# Nanobody replacements against a PqqD family protein

A methionine in an acidic loop marked this site on the target, a PqqD family protein from Bacillota. Beside the loop, helices presented a largely hydrophobic surface.

Target sequence: MAIPFIMMSLDKPRKLRFGMGAMVEFEQLTGIKLMELNDEMSMDVCSKLLWIMLKQEDKELTLEKTCELIDEYAESITEVITAITKAIEAAFQKETNHPNVKPLKK

Starting nanobody (VHH): QVQLQESGGGLVQAGGSLRLSCAASGRSIIIFRMGWYRQAPGKERELVATIGYFGFAKYADSVRGRFTIARDNAKNTVYLQMNSLNPEDTAVYYCNARDIFPGDSGPNDYWGQGTQVTVSS

Computed backbone of the complex, before any changes:
Amino acid sequence: MAIPFIMMSLDKPRKLRFGMGAMVEFEQLTGIKLMELNDEMSMDVCSKLLWIMLKQEDKELTLEKTCELIDEYAESITEVITAITKAIEAAFQKETNHPNVKPLKK
Amino acid sequence: QVQLQESGGGLVQAGGSLRLSCAASGRSIIIFRMGWYRQAPGKERELVATIGYFGFAKYADSVRGRFTIARDNAKNTVYLQMNSLNPEDTAVYYCNARDIFPGDSGPNDYWGQGTQVTVSS
């Protein structure tokens, strides 16, 4: 099954992917568990999430270059957070074994 | 600035259920940690449940297993399903949105006006 992606316009249209491999890479590189980020998000974490999501399609991308792309091309930090959150939502959309995913019927 | 409007409160007998809704306007809730707090007469406001950016929920011990928080970013709305209510759940329930993004002037909290939940024995 193809890993879902979100499009984001930076220096060019870029794909954000956050599949299992990217999630593991994030936790290995940062030592931070994704579930522990649910209540807080720093600029450090935000930049690292975006970097790891982008590097799935651009293996040579560095964290430093990612920060430069944000500075130069992102219209706002809200745009960055929105893109990250949408990519994470896509990755978790069909999870079936946790208590936090399904709203009750209206 | 985000505006929050709670609804769904009311009077219910013990053992009953209610579903609270918090409709947000002005800004998308996708960038906020959302939560429900409550304040009973003569008590301090207390946390009931939160649901973060990534959809993971946390609950106060007193409501765990009975209440469920959910967010629907597409509808810009947060819900609190309250089951097995007891008189100790009587309070004004407040919706909260928190932008806990460091680097600005600190996190901003936004609050609704509250909705009364009264559980009779």
């Amino acid at each position: 099954m193809a890993i879902p992606f979100i499009m984001m316009s930076l220096d060019k249209p870029r794909k954000l992917r956050f599949g299992m491999g990217a999630m593991v890479e994030f936790e290995q590189l940062t030592g931070i568990k994704l579930m522990e980020l649910n209540d807080e998000m720093s600029m450090d974490v935000c930049s690292k999430l975006l970097w790891i999501m982008l590097k799935q399609e651009d293996k040579e991308l560095t964290l430093e270059k990612t920060c430069e792309l944000i500075d130069e091309y992102a219209e706002s930090i809200t745009e960055v957070i929105t893109a990250i959150t949408k990519a994470i939502e896509a990755a978790f959309q069909k999870e079936t074994n946790h208590p936090n995913v399904k709203p009750l019927k209206k | 600035q985000v505006q929050l409007q709670e609804s769904g409160g009311g009077l219910v007998q013990a053992g009953g259920s209610l579903r609270l809704s918090c409709a947000a306007s002005g800004r998308s809730i996708i960038i906020f940690r959302m939560g429900w707090y409550r304040q009973a007469p003569g008590k301090e406001r207390e946390l009931v449940a939160t649901i973060g950016y990534f959809g993971f929920a946390k609950y106060a011990d007193s409501v765990r297993g009975r209440f469920t928080i959910a967010r629907d970013n597409a509808k810009n709305t947060v819900y609190l399903q309250m089951n097995s209510l007891n008189p100790e759940d009587t309070a004004v329930y407040y919706c909260n949105a928190r932008d806990i993004f460091p680097g600005d002037s600190g996190p901003n909290d936004y609050w609704g006006q509250g909705t009364q939940v009264t559980v009779s024995s």

All structures were computed, and the effect of each replacement was inferred from those predictions rather than measured. Numbering is sequential along each chain, without an antibody scheme.

Initially, binder Tyr53, Phe54 and Phe101 gathered around that methionine, target Met41. Binder Phe56 lay against target Met35 and Phe92, while binder Lys58 formed a salt bridge with target Asp39. Each mutant was made from the best nanobody so far, called the template.

## Mutant 1

Changing isoleucine 30 to valine, glycine 52 to leucine and phenylalanine 101 to leucine lowered predicted affinity. No reliable pose emerged. Leucine may have crowded target Asn38, which the glycine had grazed, or poorly replaced the ring against target Met41 and Met43.

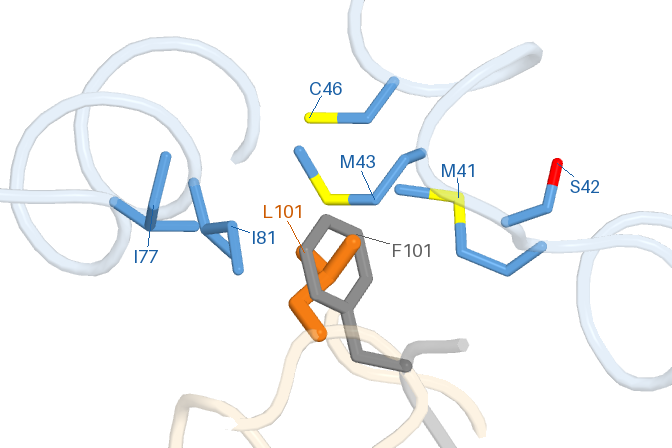
Phenylalanine 101 to leucine, with the old side chain gray, the new one orange, and target residues including Met41, Met43 and Ile81 blue. These views use one predicted model apiece and draw its polar contacts as dashes; the text follows the consensus of the predictions, so the two can differ.

## Mutant 2

Isoleucine 30 to arginine, glycine 52 to serine and phenylalanine 56 to tyrosine were together predicted to be strongly deleterious. The binder could not be placed with confidence. Added charge near target Lys86 or a hydroxyl near target Met35 and Phe92 might have been unfavorable.

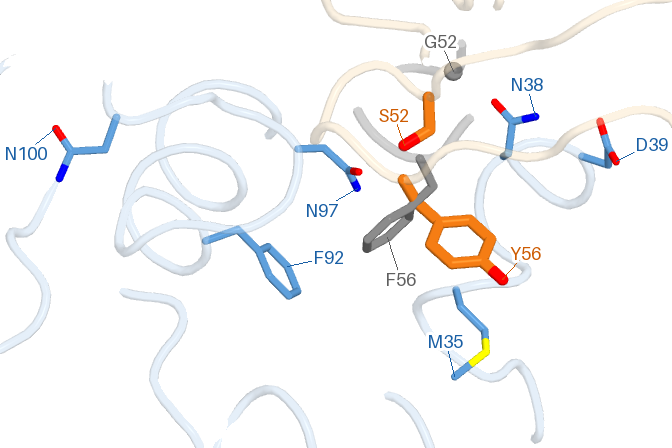
Phenylalanine 56 to tyrosine and glycine 52 to serine, with target Met35, Asn38 and Phe92.

## Mutant 3

Predicted affinity was much lower with isoleucine 31 to proline, phenylalanine 56 to tyrosine and lysine 58 to asparagine. The pose was uncertain, but asparagine could not keep the salt bridge to target Asp39, and proline may have distorted CDR1.

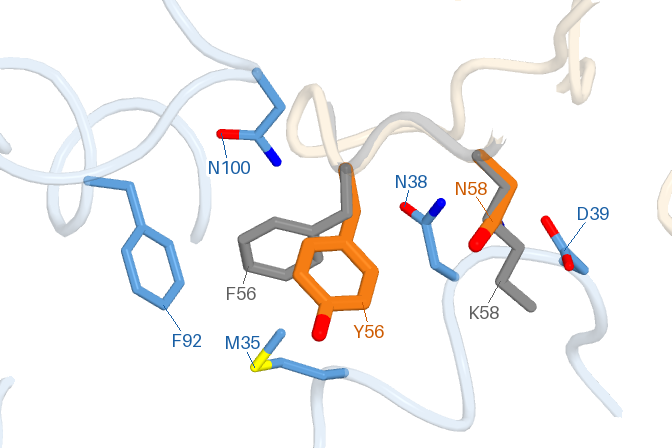
Phenylalanine 56 to tyrosine and lysine 58 to asparagine, laid onto the template's pose beside target Met35, Asp39 and Phe92.

## Mutant 4

Phenylalanine 56 to histidine, alanine 57 to valine and phenylalanine 101 to valine had a large negative predicted effect. The two phenylalanines had covered hydrophobic patches around target Met35 and Met41, respectively. Losing that cover was a plausible cause, though no dependable complex was available to show it.

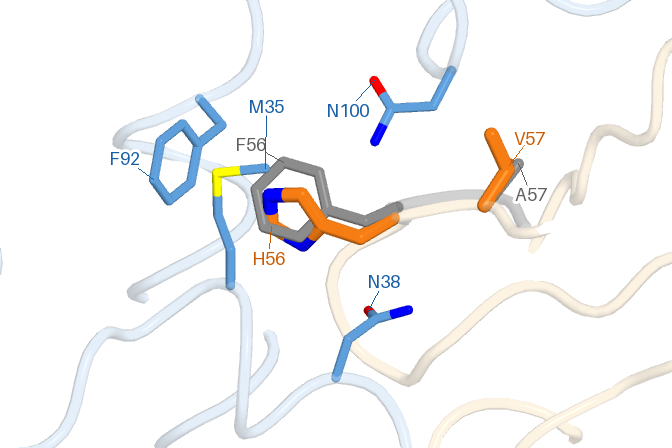
Phenylalanine 56 to histidine and alanine 57 to valine, laid onto the template's pose near target Met35, Asn38 and Phe92.

## Mutant 5

The combination of isoleucine 31 to threonine, arginine 33 to serine and tyrosine 53 to leucine was predicted to be neutral. In a shifted pose, binder Ser33 lacked the arginine's contact with target Asp39, while binder Leu53 traded target Met41 for Thr85. Gains such as binder Phe54 reaching target Phe92 may have offset the losses. The template stayed unchanged.

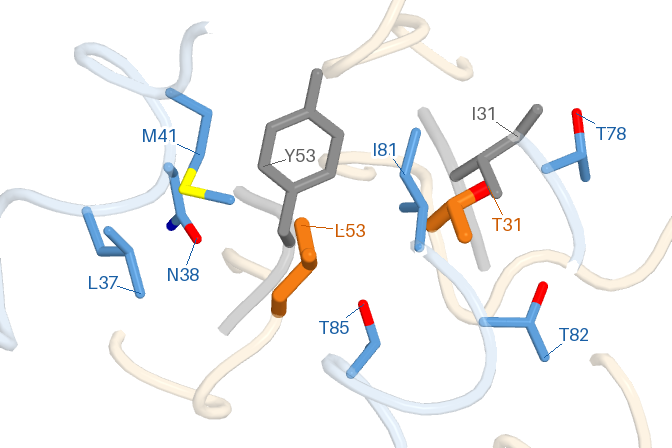
Isoleucine 31 to threonine and tyrosine 53 to leucine, with target Asn38, Ile81, Thr82 and Thr85.

## Mutant 6

With isoleucine 31 to asparagine, glycine 52 to glutamate and isoleucine 100 to threonine, predicted affinity fell sharply. There was no trustworthy pose to inspect. Possible costs included losing a hydrophobic partner for target Ile81 and bringing negative charge toward the target's acidic loop.

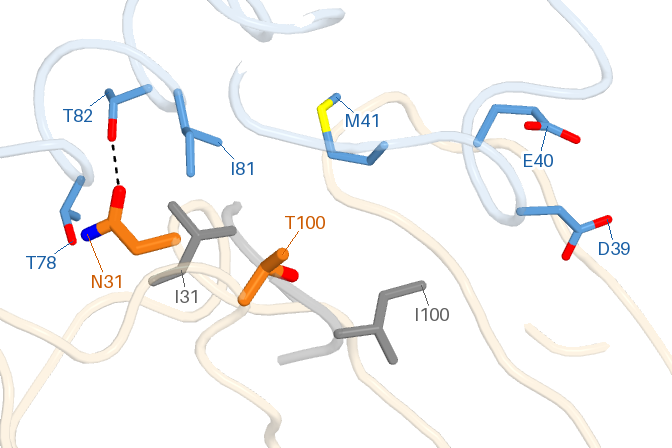
Isoleucine 31 to asparagine and isoleucine 100 to threonine, with target Asp39, Glu40, Thr78 and Ile81.

## Mutant 7

Tyrosine 53 to isoleucine, isoleucine 100 to alanine and proline 102 to asparagine gave much higher predicted affinity. Binder Ile53 gave up a backbone hydrogen bond to target Asn38 and rested against target Met41 and Ile81. Where binder Ile100 had leaned on target Asp39 and Glu40, alanine made a main-chain hydrogen bond with the backbone of target Met41. Binder Asn102 had no lasting contact.

The pose shifted, carrying binder Ile30 from target Thr85 and Lys86 to Thr78 and Ile81. Smaller side chains may have allowed a closer fit, although no single replacement could be credited. This mutant became the template.

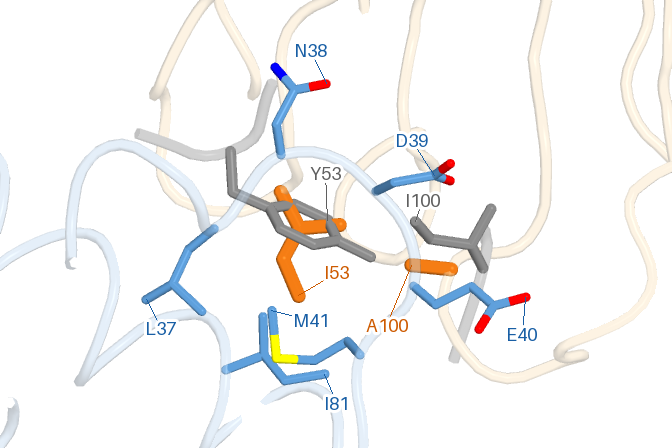
Tyrosine 53 to isoleucine and isoleucine 100 to alanine, with target Asn38, Met41 and Ile81.

## Mutant 8

The predicted effect of isoleucine 30 to glycine, isoleucine 53 to leucine and phenylalanine 54 to leucine was negative. Glycine lost touch with target Thr78 and Ile81, and both leucines settled toward target Asn38 as the pose shifted. Binder Phe54 had reached target Leu49 and Ile84, so leucine seemed to leave a hydrophobic pocket underfilled.

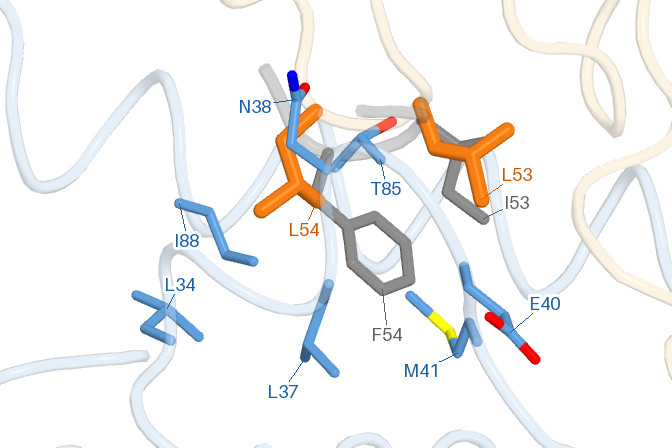
Phenylalanine 54 to leucine and isoleucine 53 to leucine, with target Leu37, Asn38, Met41 and Ile88.

## Mutant 9

Changing phenylalanine 54 to leucine, alanine 100 to leucine and phenylalanine 101 to valine was predicted to be highly deleterious. The binder adopted a different pose, in which none of these positions touched target Met41. Valine kept only target Ile81 from the broad patch its predecessor had covered, suggesting that it was too small.

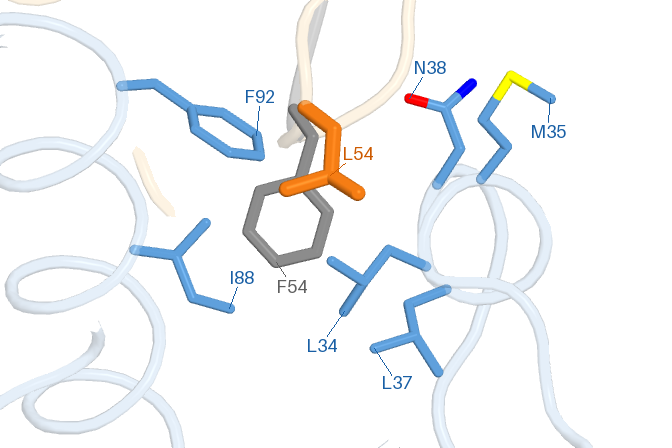
Phenylalanine 54 to leucine, with the old binder laid onto the new pose near target Asn38, Ile88 and Phe92.

## Mutant 10

Predicted affinity rose with isoleucine 30 to valine, phenylalanine 32 to tyrosine and proline 107 to arginine. Valine stayed against target Thr78 and Ile81, and binder position 32 remained without a stable partner. Unlike proline, arginine reached target Asp39 and Glu40, forming salt bridges. Its charge suited that loop, but its contribution was not isolated. All three replacements entered the template.

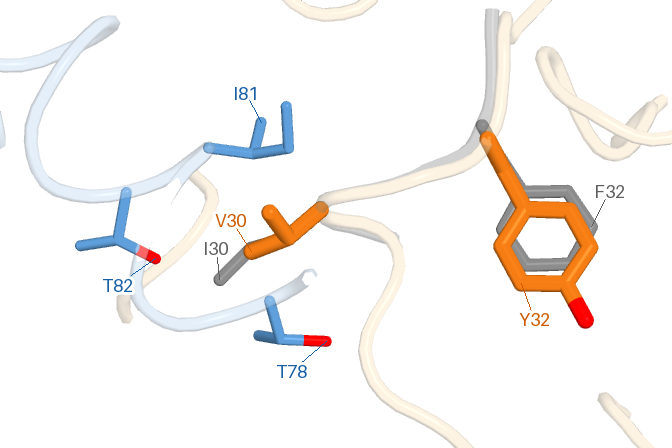
Isoleucine 30 to valine and phenylalanine 32 to tyrosine, with target Thr78, Ile81 and Thr82.

## Mutant 11

Reverting valine 30 to isoleucine, alone, made predicted affinity much lower. The side chain moved from target Thr78 and Ile81 back to Thr85 and Lys86. Binder Ile53 lost target Met41 and Ile81, and binder Phe54 lost target Leu49. One extra carbon apparently displaced CDR2 as well. Since isoleucine had fitted beside target Thr78 in mutant 7, the preference probably depended on the surrounding sequence.

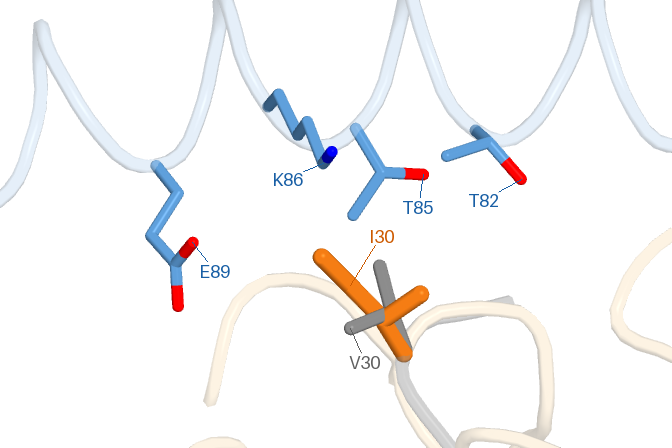
Valine 30 to isoleucine, with the old binder laid onto the new pose near target Thr85 and Lys86.

## Mutant 12

Phenylalanine 56 to proline had a strongly negative predicted effect. In the shifted pose, proline retained target Met35, Leu37 and the hydrogen bond to Asn38, but no longer reached target Leu34, Ile88 or Phe92. The aromatic ring's value therefore seemed to lie in spanning these helical surfaces.

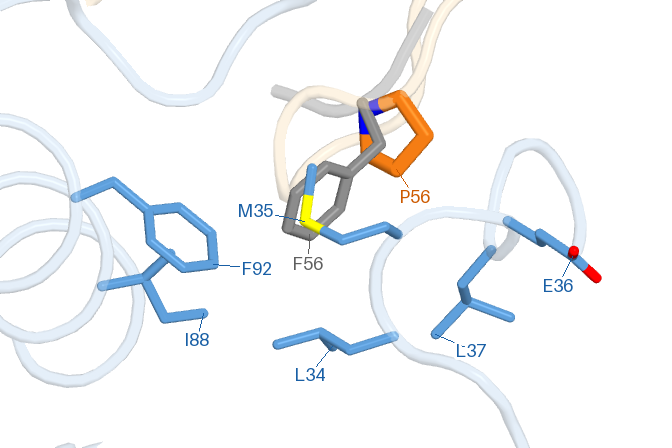
Phenylalanine 56 to proline, with target Leu34, Met35, Ile88 and Phe92.

## Mutant 13

Together, isoleucine 51 to threonine, alanine 57 to histidine and glycine 103 to arginine were predicted to be deleterious. The first two positions only brushed target Asn38 before and after, and the third lost a marginal contact with target Glu40. These contacts did not explain the result.

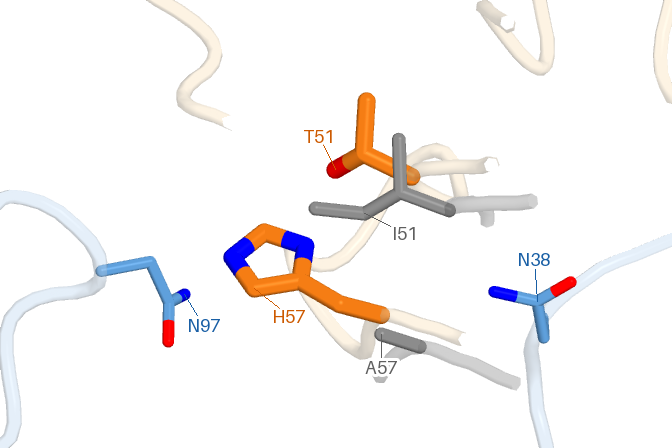
Alanine 57 to histidine and isoleucine 51 to threonine, with target Asn38 and Asn97.

## Mutant 14

Predicted affinity was lower after changing phenylalanine 56 to tryptophan. The larger ring kept target Leu34, Met35 and Phe92 but lost Leu37 and Ile88. The pose shifted and binder Ile53 left target Met41 and Ile81, suggesting that the extra bulk disturbed neighboring contacts.

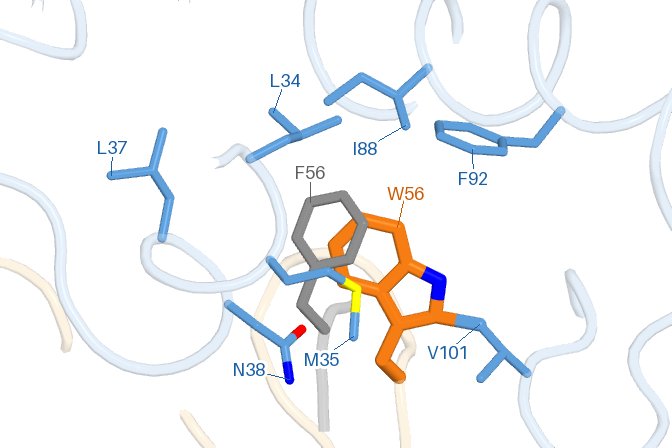
Phenylalanine 56 to tryptophan, with target Leu34, Met35, Asn38 and Phe92.

## Mutant 15

Glycine 52 to glutamine, phenylalanine 54 to isoleucine and phenylalanine 101 to serine greatly lowered predicted affinity. No convincing pose was found. Both rings had flanked target Met41, so their removal probably stripped much of the interface's hydrophobic core, although glutamine may also have interfered.

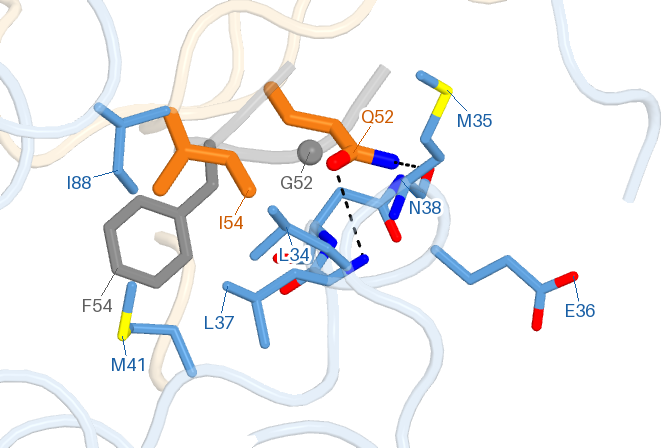
Phenylalanine 54 to isoleucine and glycine 52 to glutamine, with target Leu37, Asn38, Met41 and Ile88.

## Mutant 16

Arginine 107 to lysine left predicted affinity about the same. Lysine kept the positive charge but made no persistent contact, so the salt bridges to target Asp39 and Glu40 apparently added little. A looser attraction to the acidic loop remained possible. The template kept arginine.

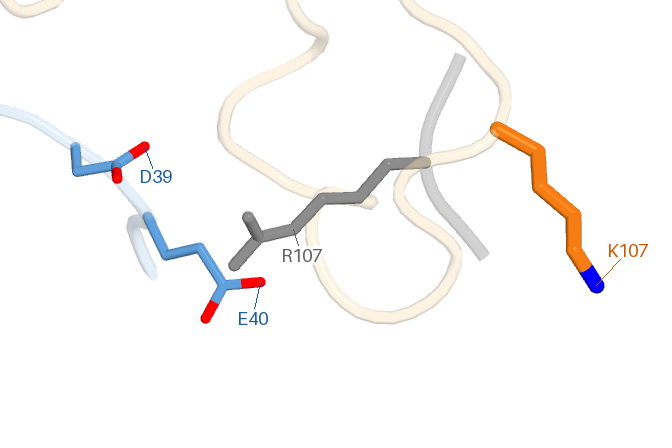
Arginine 107 to lysine, with target Asp39 and Glu40.

## Mutant 17

For isoleucine 31 to leucine, arginine 33 to glycine and phenylalanine 101 to tryptophan, the predicted effect was strongly negative. Leucine and tryptophan both gained contact with target Ile77. However, glycine scarcely reached the arginine's partner, target Asp39, and binder Phe56 lost target Leu37 and its hydrogen bond to Asn38. Losses along the loop may have outweighed the added hydrophobic contact.

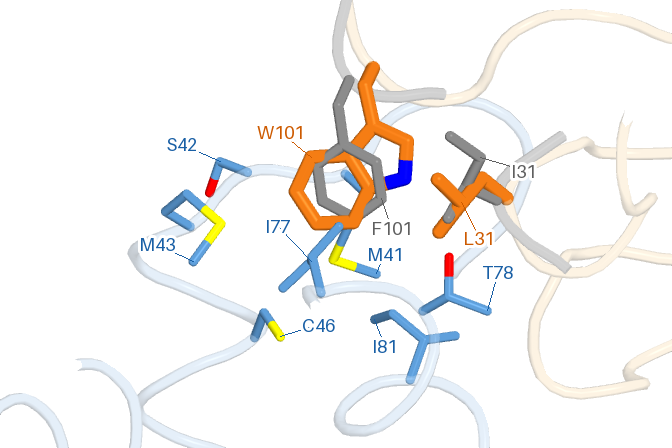
Phenylalanine 101 to tryptophan and isoleucine 31 to leucine, with target Met41, Met43, Ile77 and Ile81.

## Mutant 18

Aspartate 99 to glutamate was predicted to be beneficial. Neither side chain steadily touched the target. Elsewhere, binder Asn102 gained a hydrogen bond to target Glu40 and binder Arg107 settled against target Asp39, while binder Thr50 and Phe56 lost hydrogen bonds to target Asn38. The longer side chain may have acted indirectly by adjusting CDR3. This mutant became the template.

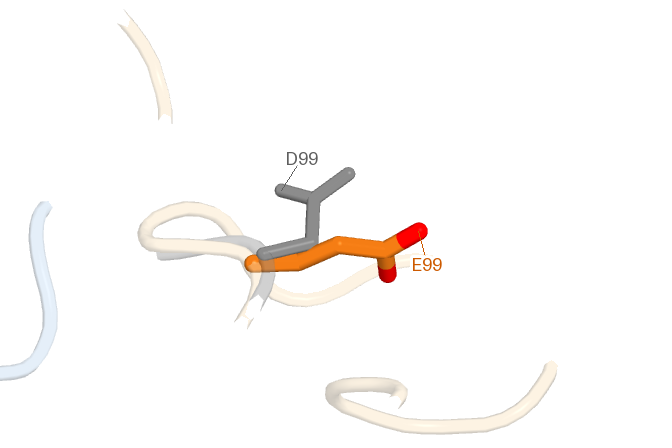
Aspartate 99 to glutamate, with no target residue close enough to be drawn.

## Mutant 19

Arginine 33 to lysine, isoleucine 53 to glutamine and phenylalanine 54 to tyrosine gave far lower predicted affinity. Lysine preserved a salt bridge to target Asp39, but the pose shifted and glutamine lost target Met41 and Ile81. Tyrosine occupied the phenylalanine's pocket, where burying a hydroxyl near target Leu49 and Ile84 may have been costly.

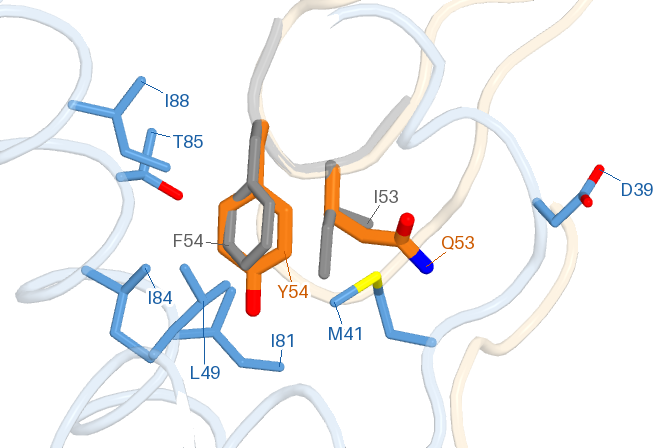
Phenylalanine 54 to tyrosine and isoleucine 53 to glutamine, with target Met41, Leu49, Ile81 and Ile84.

## The final design and what the target wanted

Mutant 18 was the best overall, with a confidently modelled interface and much higher predicted affinity than the starting nanobody. It carried the new residues Val30, Tyr32, Ile53, Glu99, Ala100, Asn102 and Arg107.

Final sequence: QVQLQESGGGLVQAGGSLRLSCAASGRSIVIYRMGWYRQAPGKERELVATIGIFGFAKYADSVRGRFTIARDNAKNTVYLQMNSLNPEDTAVYYCNAREAFNGDSGRNDYWGQGTQVTVSS

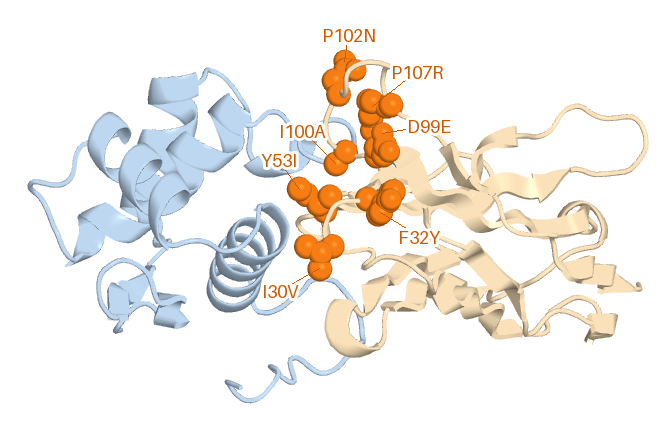
The whole final complex, with the target pale blue, the binder pale orange and side chains that differ from the start as orange spheres.

The predictions favored a hydrophobic core built on binder phenylalanines. Phe54 filled the pocket lined by target Met41, Leu49, Ile84 and Ile88; Phe56 spanned target Leu34, Met35 and Phe92; and Phe101 covered target Met41, Met43 and Cys46. The evidence was cleanest at position 56, where proline and tryptophan each lowered predicted affinity alone. The other rings were replaced only in combinations.

Around this core, the predictions favored compact binder residues: valine at 30 against target Thr78 and Ile81, isoleucine at 53 beside target Met41, and alanine at 100 with its backbone bonded to that methionine. Facing target Asp39 and Glu40, the favored binder offered Arg33, Asn102 and Arg107, although lysine served about equally at 107. Glutamate was preferred to aspartate at 99, despite making no steady contact.

The predictions argued against shrinking or enlarging the core rings, or making them more polar, and against isoleucine at 30 in the later sequence. Replacing binder Gly52 also looked risky, though it was never tested alone. Overall, they favored side chains sized to keep the binder seated around target Met41 over simply adding contacts.